# Substitutions in a nanobody against a DUF2969 family protein

The target, a DUF2969 family protein: MSKKNKAVEVDIIETDRHKGDQVDLEVKVKKKTIGQIQKKPGQNQVSALMSSGKKRQVKSVDEAIQAIIAEYNLHDL

The starting nanobody (VHH): QLQLVESGGGLVQAGGSMRLSCAASRNIDYVAMGWHRQAPGKQRELVAKIGIDKTYYADSVKGRFTISRDNTKNTVYLQMNSLKVEDTAVYYCAAKAVILPESYWGQGTQVTVSS

Here is the predicted structure of the unmutated complex.
């Protein structure tokens, strides 16, 4: 039985706390929040809150997104 | 795309130990990785998987097998201790890199446990 691959849309949504130099984002797949990304003004590191509930400090928003997606993908492996 | 090459399989006596390696063709920093196995005449089954911080093991191997990763070498390992004849199988490395249903698989490495 062949399995048809279909791209899964990932949405990056600004929360009400996202303003000025403060980064505050939600990562969603199929309308479900799978993680959150925060960066406080004046800080170099970005906090990724993963679906597991763990927080991880990373160097950029792009890395935070990748970490959140990697944790999400573990469930399908 | 992403290619996976397993190594380290072979013949081992029951009670012995063996370490499998899975070399990835590119960076795996944010790639979910795992090991599956398939014994003759059986369906392929999950053995262990590893995300960023979390590991999961099949009940049949818990306490005997350890999955680990070395991202500087783009390599995932399966340390297998206290091996049993029923661990005999072809072991496959698997990876999932993106939010797609696609999984990547290696060609497998044979592990044979003799009594």
């Amino acid at each position: 039985m062949s399995k048809k691959n279909k791209a899964v849309e990932v949405d990056i949504i600004e929360t009400d706390r996202h303003k000025g130099d403060q980064v505050d984002l939600e990562v969603k797949v199929k309308k479900k929040t799978i993680g959150q990304i925060q960066k406080k003004p004046g800080q170099n590191q970005v906090s990724a809150l993963m679906s597991s509930g763990k927080k991880r400090q990373v160097k950029s928003v792009d890395e935070a997104i990748q970490a959140i997606i990697a944790e999400y993908n573990l469930h399908d492996l | 795309q992403l290619q996976l090459v397993e190594s380290g399989g072979g013949l081992v006596q029951a009670g012995g130990s063996m370490r499998l390696s899975c070399a990835a063709s590119r960076n795996i920093d944010y790639v979910a990785m795992g090991w599956h196995r398939q014994a003759p005449g059986k369906q392929r089954e999950l053995v262990a998987k590893i995300g960023i911080d979390k590991t999961y093991y099949a009940d049949s191997v818990k306490g005997r097998f350890t999955i680990s990763r070395d991202n500087t070498k783009n390599t995932v390992y399966l340390q297998m201790n206290s091996l049993k004849v029923e661990d005999t199988a072809v072991y496959y490395c698997a990876a999932k890199a993106v939010i797609l249903p696609e999984s990547y698989w290696g060609q497998g490495t044979q592990v044979t446990v003799s009594s």

The site centres on the target's C-terminal helix, from D62 to D76, and on L77 just beyond it. It also takes in the N-terminal stretch from K4 to V10, along with K30 and R56. Both chains are numbered sequentially, without an antibody scheme.

None of these nanobodies has been made or assayed, so every structure and outcome is a prediction. Each mutant is compared with its parent, the best design up to that point. The first parent is the starting nanobody, which cannot be placed reliably on the target.

## I99M

What happens when methionine replaces I99 in CDR3?

Result: I99M is predicted to be neutral, and the parent stays. M99 only grazes target A7 and V8, which seems too little to anchor the loop.

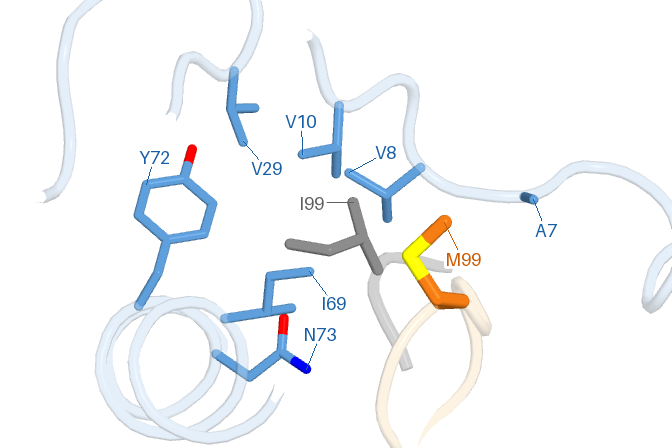
I99M near target A7, V8 and I69, with the old side chain in gray, the new one in orange and target residues in blue. Each close-up shows one of several predicted models, with close polar atoms joined by dashes; only those that persist from model to model count as bonds in the text.

## Y30G/A97T

How does glycine at CDR1 position 30 fare alongside threonine at CDR3 position 97?

Result: Y30G/A97T comes out behind in the prediction and is dropped. Neither parent nor mutant has a dependable pose, so contacts cannot explain the difference.

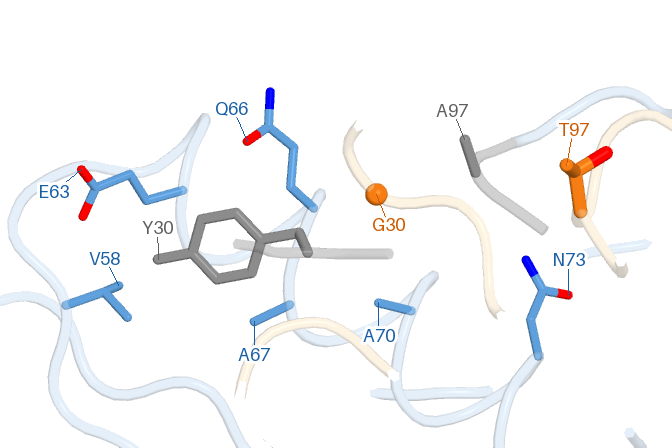
Y30G/A97T near target Q66, A67, A70 and N73.

## P101E

What does glutamate do in place of P101 in CDR3?

Result: P101E is predicted to be beneficial, and this mutant becomes the parent. The nanobody now settles into a defined pose, with E101 resting against target K6 and V8 and making a backbone-to-backbone hydrogen bond with K6. Proline has no amide hydrogen and restricts the chain, so its removal probably lets the loop pair with the target.

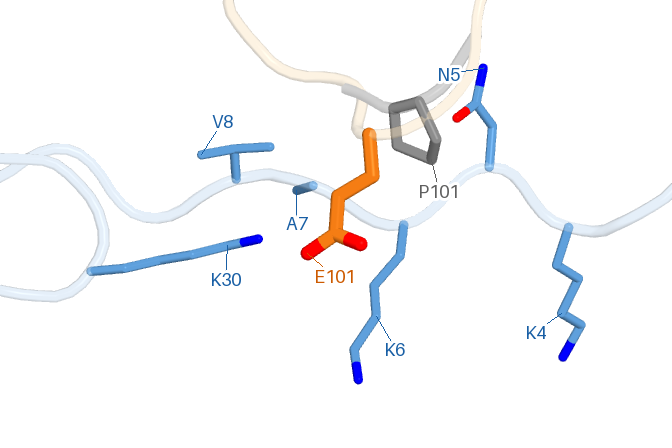
P101E near target N5, K6, V8 and K30.

## K96L

Can leucine stand in for K96 in CDR3?

Result: Predicted binding is far weaker with K96L, so lysine stays. The parent's K96 lies against target N73 and forms a salt bridge with D76, whereas the mutant has no reliable pose. A branched, uncharged side chain is probably a poor match for this polar end of the helix.

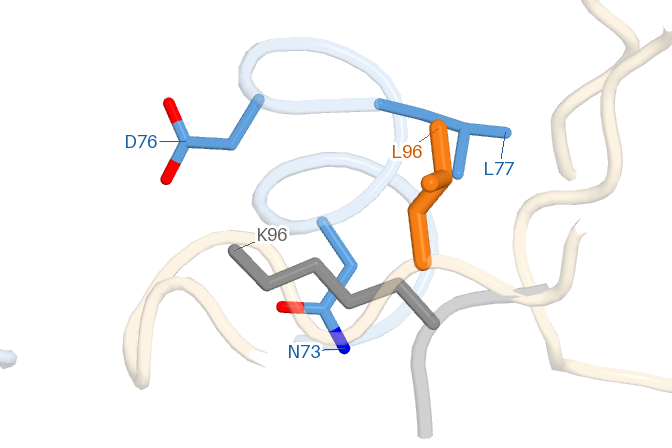
K96L laid onto the parent's pose, near target N73, D76 and L77.

## G51V/I99Y

What follows from valine at CDR2 position 51 together with tyrosine at position 99?

Result: G51V/I99Y comes out far ahead in the prediction, and both substitutions carry forward. Where G51 only brushes target L74, V51 sits against A70, E71 and L74. Y99 keeps the backbone hydrogen bond to target V8 and adds packing against V10, I65 and I69.

Elsewhere, binder Y30 and V98 gain contact with target A70 and Q66 respectively, binder K49 hydrogen-bonds to the backbone of target L77, and binder I52 leaves target A70. Both new side chains plausibly bury more nonpolar surface, but their shares cannot be separated.

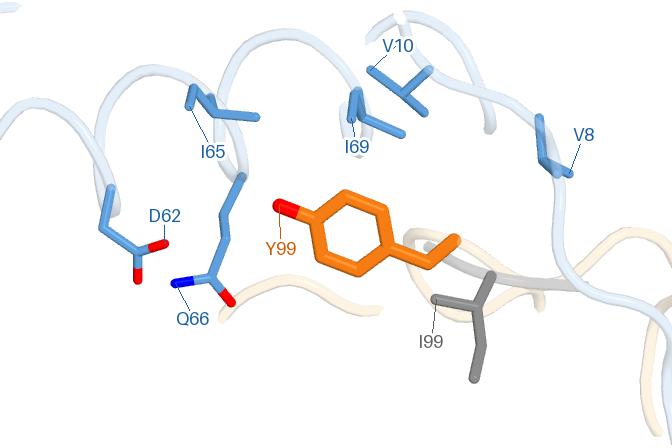
I99Y near target V8, V10, I65 and I69.

## K96R

Is arginine interchangeable with lysine at position 96?

Result: The K96R mutant is expected to be a much weaker binder and is set aside. K96 fits against target N73 and D76, but with arginine the pose becomes uncertain. Positive charge alone appears insufficient, perhaps because the broad guanidinium group fits less well than lysine's slim tip.

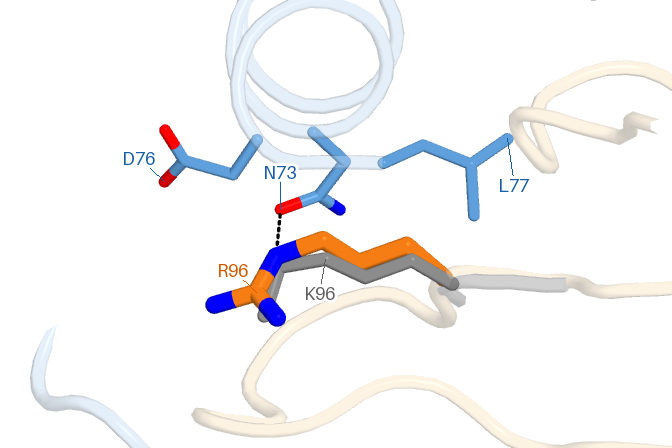
K96R near target N73, D76 and L77.

## A94E

What is the effect of glutamate at position 94, at the base of CDR3?

Result: A94E is predicted to be strongly deleterious, and alanine remains. A94 touches target L77, while the mutant cannot be placed with confidence. A longer, charged side chain probably suits neither the space nor the nonpolar neighbour.

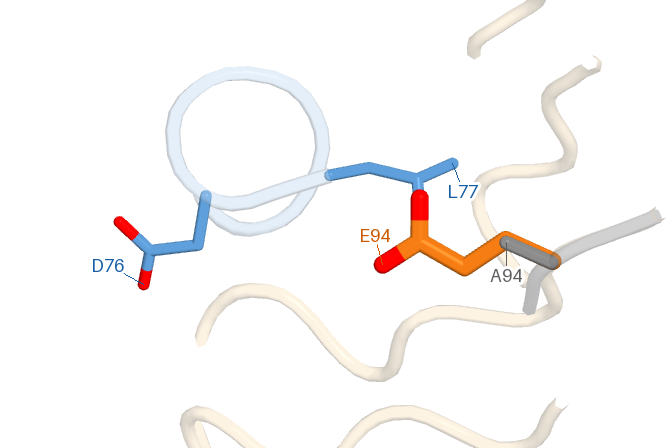
A94E laid onto the parent's pose, near target D76 and L77.

## E101P

How does the current parent respond to proline at position 101?

Result: E101P falls far behind in the prediction and is not kept. By now E101 makes backbone hydrogen bonds with target N5 and K6, lies against K6 and V8, and forms a salt bridge with K30. Proline again leaves the pose unresolved, supporting the idea that this backbone must be free to pair with the target.

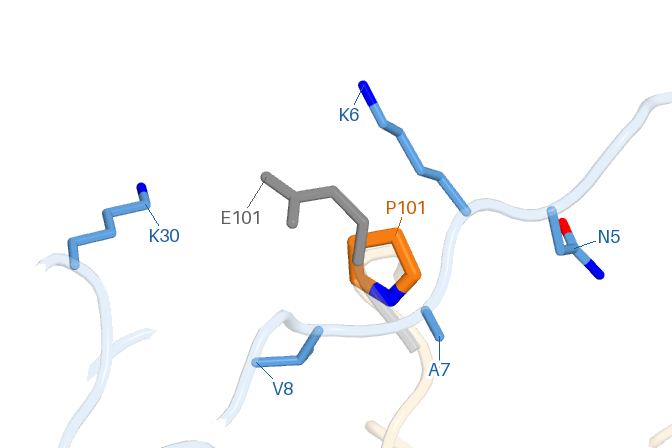
E101P near target N5, K6, V8 and K30.

## L100E

What changes when L100 in CDR3 becomes glutamate?

Result: Predicted binding is stronger with L100E, which joins the parent. Leucine simply rests against target N5, while glutamate keeps that contact and adds a hydrogen bond. A polar partner seems to suit the asparagine, although binder K49 loses its hydrogen bond to the backbone of target L77.

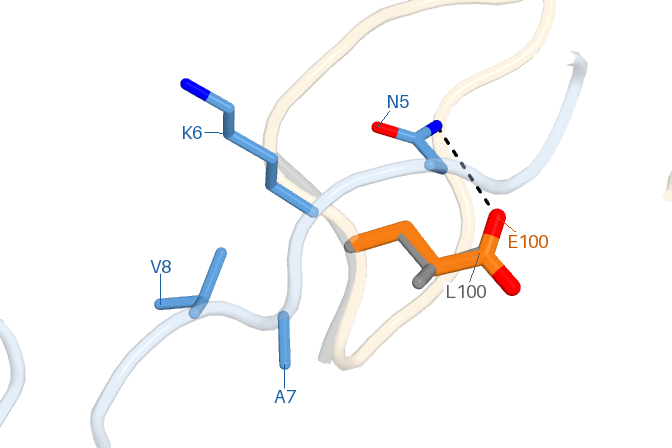
L100E near target N5, K6, A7 and V8.

## V51I

How does isoleucine compare with valine at position 51?

Result: V51I comes out far behind in the prediction, so valine is retained. Both residues contact target A70, E71 and L74, and the contacts therefore do not explain the loss. The fit may be too close for one more carbon.

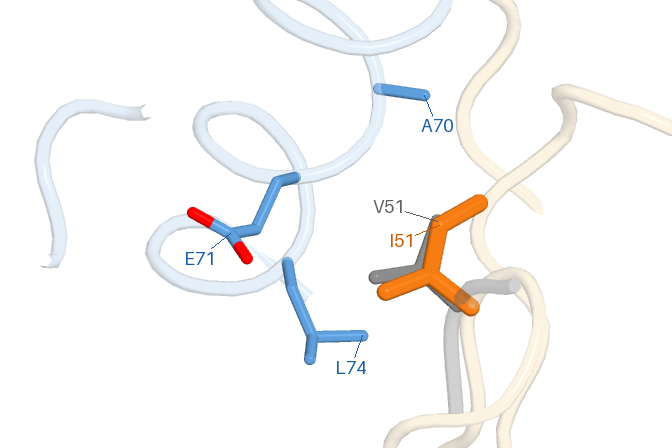
V51I near target A70, E71 and L74.

## Y30R/V51Y

What do arginine at position 30 and tyrosine at position 51 do together?

Result: Y30R/V51Y is expected to be a far weaker binder, and the parent stands. Y30 covers target Q66, A67 and A70, whereas R30 only skims Q66. Y51 keeps target A70 and L74 but loses E71.

The binder's CDR2 also gives up the contacts of I52 with target A67 and of K54 with target E71, plus the salt bridge from D53 to target R56. The bulky Y51 may displace that loop, though either substitution could be responsible.

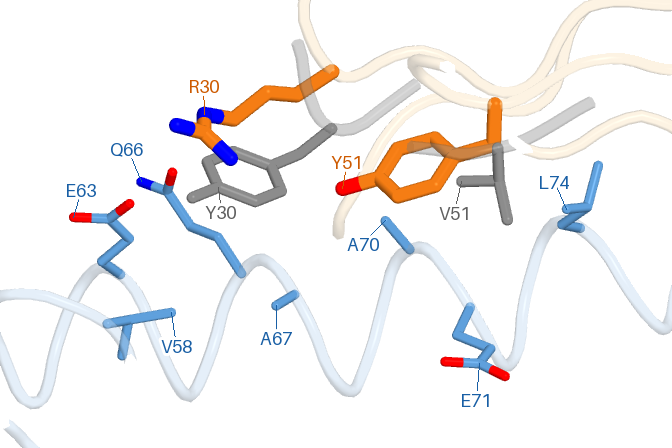
Y30R/V51Y near target Q66, A67, A70, E71 and L74.

## A32W

What happens with tryptophan in place of A32 in CDR1?

Result: A32W is predicted to be highly deleterious and is discarded. A32 sits against target N73 and L74, and the mutant has no trustworthy pose. A space that suits a methyl group probably cannot hold an indole ring.

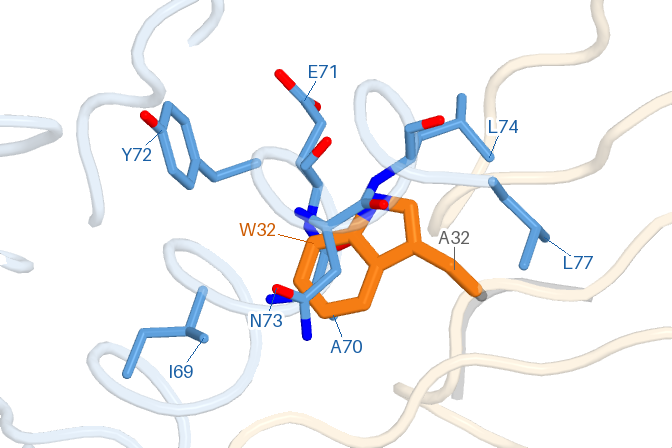
A32W laid onto the parent's pose, near target A70, N73, L74 and L77.

## K96S/E100W

How does CDR3 fare with serine at position 96 and tryptophan at position 100?

Result: K96S/E100W has much weaker predicted binding and is not carried forward. In the parent, K96 meets target N73 and D76, and E100 hydrogen-bonds to target N5. The mutant's placement is uncertain. Losing lysine could be enough, given the other substitutions at 96, so the effect of E100W is unknown.

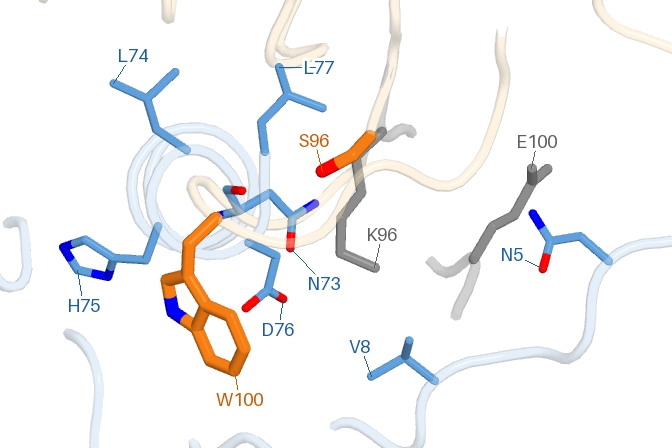
K96S/E100W laid onto the parent's pose, near target N5, V8, N73 and D76.

## E101D

Does the length of the acidic side chain at position 101 matter?

Result: E101D comes out about level in the prediction, and the parent keeps glutamate. D101 preserves the backbone hydrogen bonds to target N5 and K6 and the salt bridge with K30. It loses contact with target V8, while binder K96 gains a salt bridge with target D76. Either acid seems to serve.

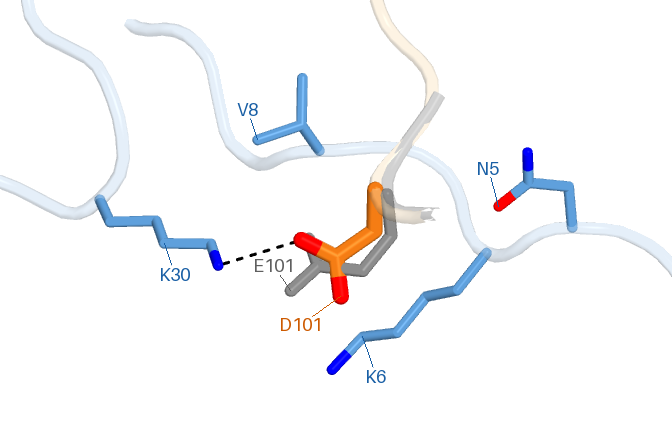
E101D near target N5, K6, V8 and K30.

## Y30G/Y104F

What comes of glycine at position 30 combined with phenylalanine at CDR3 position 104?

Result: Y30G/Y104F trails far behind in the prediction, so both tyrosines stay. G30 retains only a faint touch on target A70, where Y30 spans Q66, A67 and A70. F104 lacks the steady contact that Y104 makes with target N5. New contacts from binder A32 and K49 to target L77, and a salt bridge from binder K96 to target D76, apparently do not compensate.

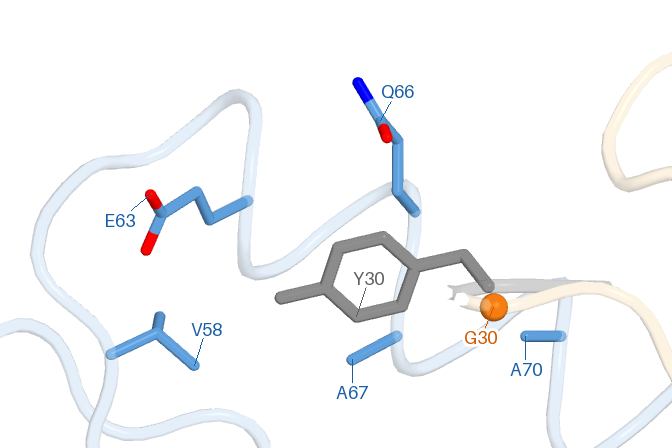
Y30G near target Q66, A67 and A70.

## Y30I

Can isoleucine take the role of Y30?

Result: The Y30I mutant is expected to bind much more weakly and is dropped. I30 makes no lasting contact, giving up target Q66, A67 and A70. Binder A32 also leaves target N73 and L74, and the hydrogen bond from binder K49 moves from the backbone of target L74 to that of L77. Binder V31 now touches target A70, and binder K96 bonds to the backbone of target N73. This suggests that the nanobody shifts on the helix.

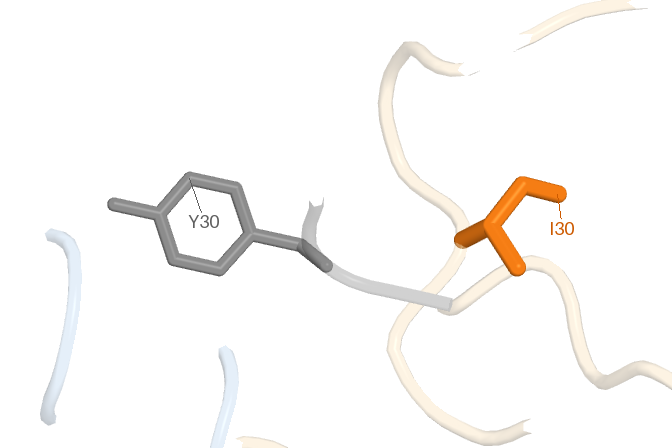
Y30I with the parent laid onto the mutant's pose and no target residue close enough to draw.

## Y30F/A32F

What does phenylalanine do at both positions 30 and 32?

Result: Y30F/A32F is predicted to be severely deleterious, leaving the parent unchanged. The parent's Y30 and A32 line the target helix between Q66 and L74, but the mutant finds no dependable pose. Crowding at 32 would agree with A32W, although the loss of the tyrosine hydroxyl cannot be judged separately.

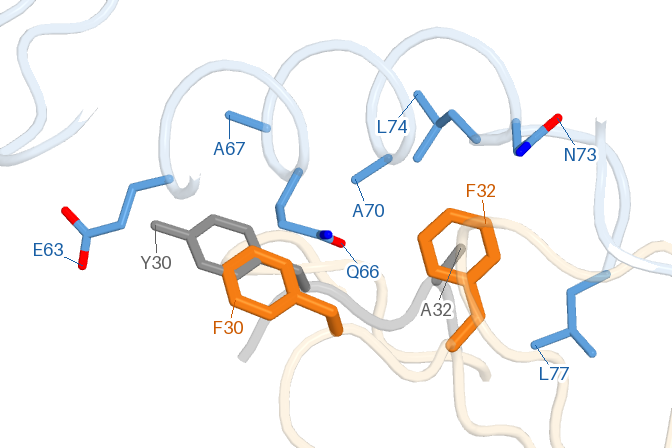
Y30F/A32F near target Q66, A67, A70, N73 and L74.

## Y30G

What is the effect of glycine at position 30 on its own?

Result: Predicted binding is far weaker with Y30G, and tyrosine is kept. Packing across target Q66, A67 and A70 shrinks to a glancing contact with A70, suggesting that the ring's broad face matters. This substitution alone could account for the Y30G/Y104F outcome, which leaves the effect of Y104F open.

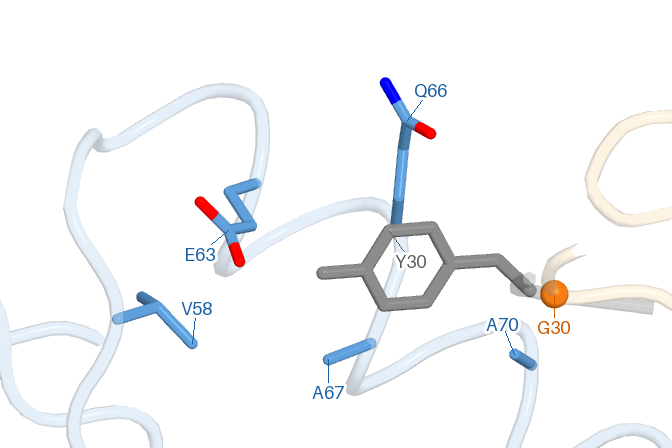
Y30G near target E63, Q66, A67 and A70.

## E102D

How does aspartate compare with glutamate at CDR3 position 102?

Result: E102D is predicted to be neutral, so the parent stands. Both residues hydrogen-bond to target N5 through their backbone, which probably explains why side-chain length matters little.

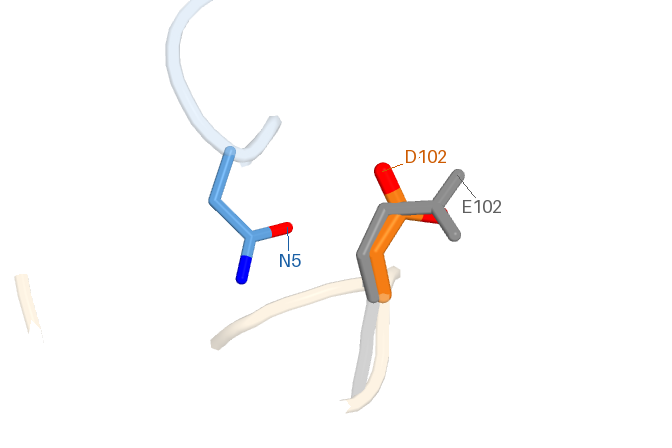
E102D near target N5.

## G51V/I99Y/L100E/P101E

The best design overall carries these four substitutions and is expected to be a far stronger binder than the start, with a confidently modelled interface.

Its sequence: QLQLVESGGGLVQAGGSMRLSCAASRNIDYVAMGWHRQAPGKQRELVAKIVIDKTYYADSVKGRFTISRDNTKNTVYLQMNSLKVEDTAVYYCAAKAVYEEESYWGQGTQVTVSS

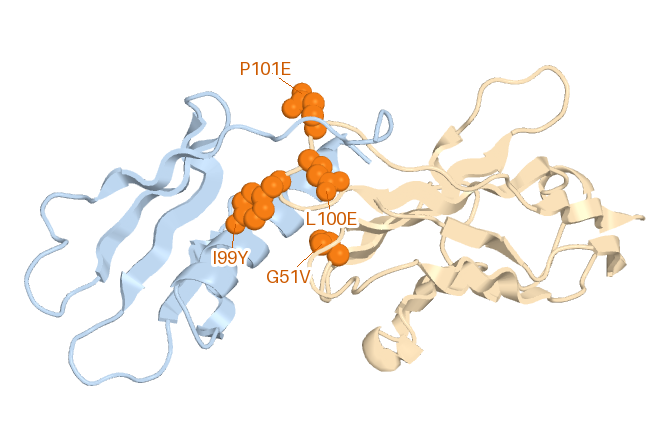
The whole final complex, with the target in pale blue, the binder in pale orange and side chains that differ from the start as orange spheres.

## What does this target want from a binder?

The predictions favor a CDR3 whose backbone, at positions 99, 101 and 102, hydrogen-bonds to target N5, K6 and V8. They prefer glutamate to leucine at 100 and accept either acid at 101, opposite target K30, and at 102. Tyrosine at 99 reaches the nonpolar patch of target V10, I65 and I69, though its predicted benefit is seen only together with V51.

Against the target helix, the favored binder has tyrosine at 30, valine at 51, small alanines at 32 and 94, and lysine at 96. Binder K49, D53 and K54 add contacts around target L74, R56 and E71, but their importance is untested.

The predictions argue against proline at 101, tryptophan at 32, glutamate at 94, and glycine or isoleucine at 30. Even the conservative V51I and K96R sharply weaken predicted binding, so the helix face appears to need a close match in shape as well as chemistry.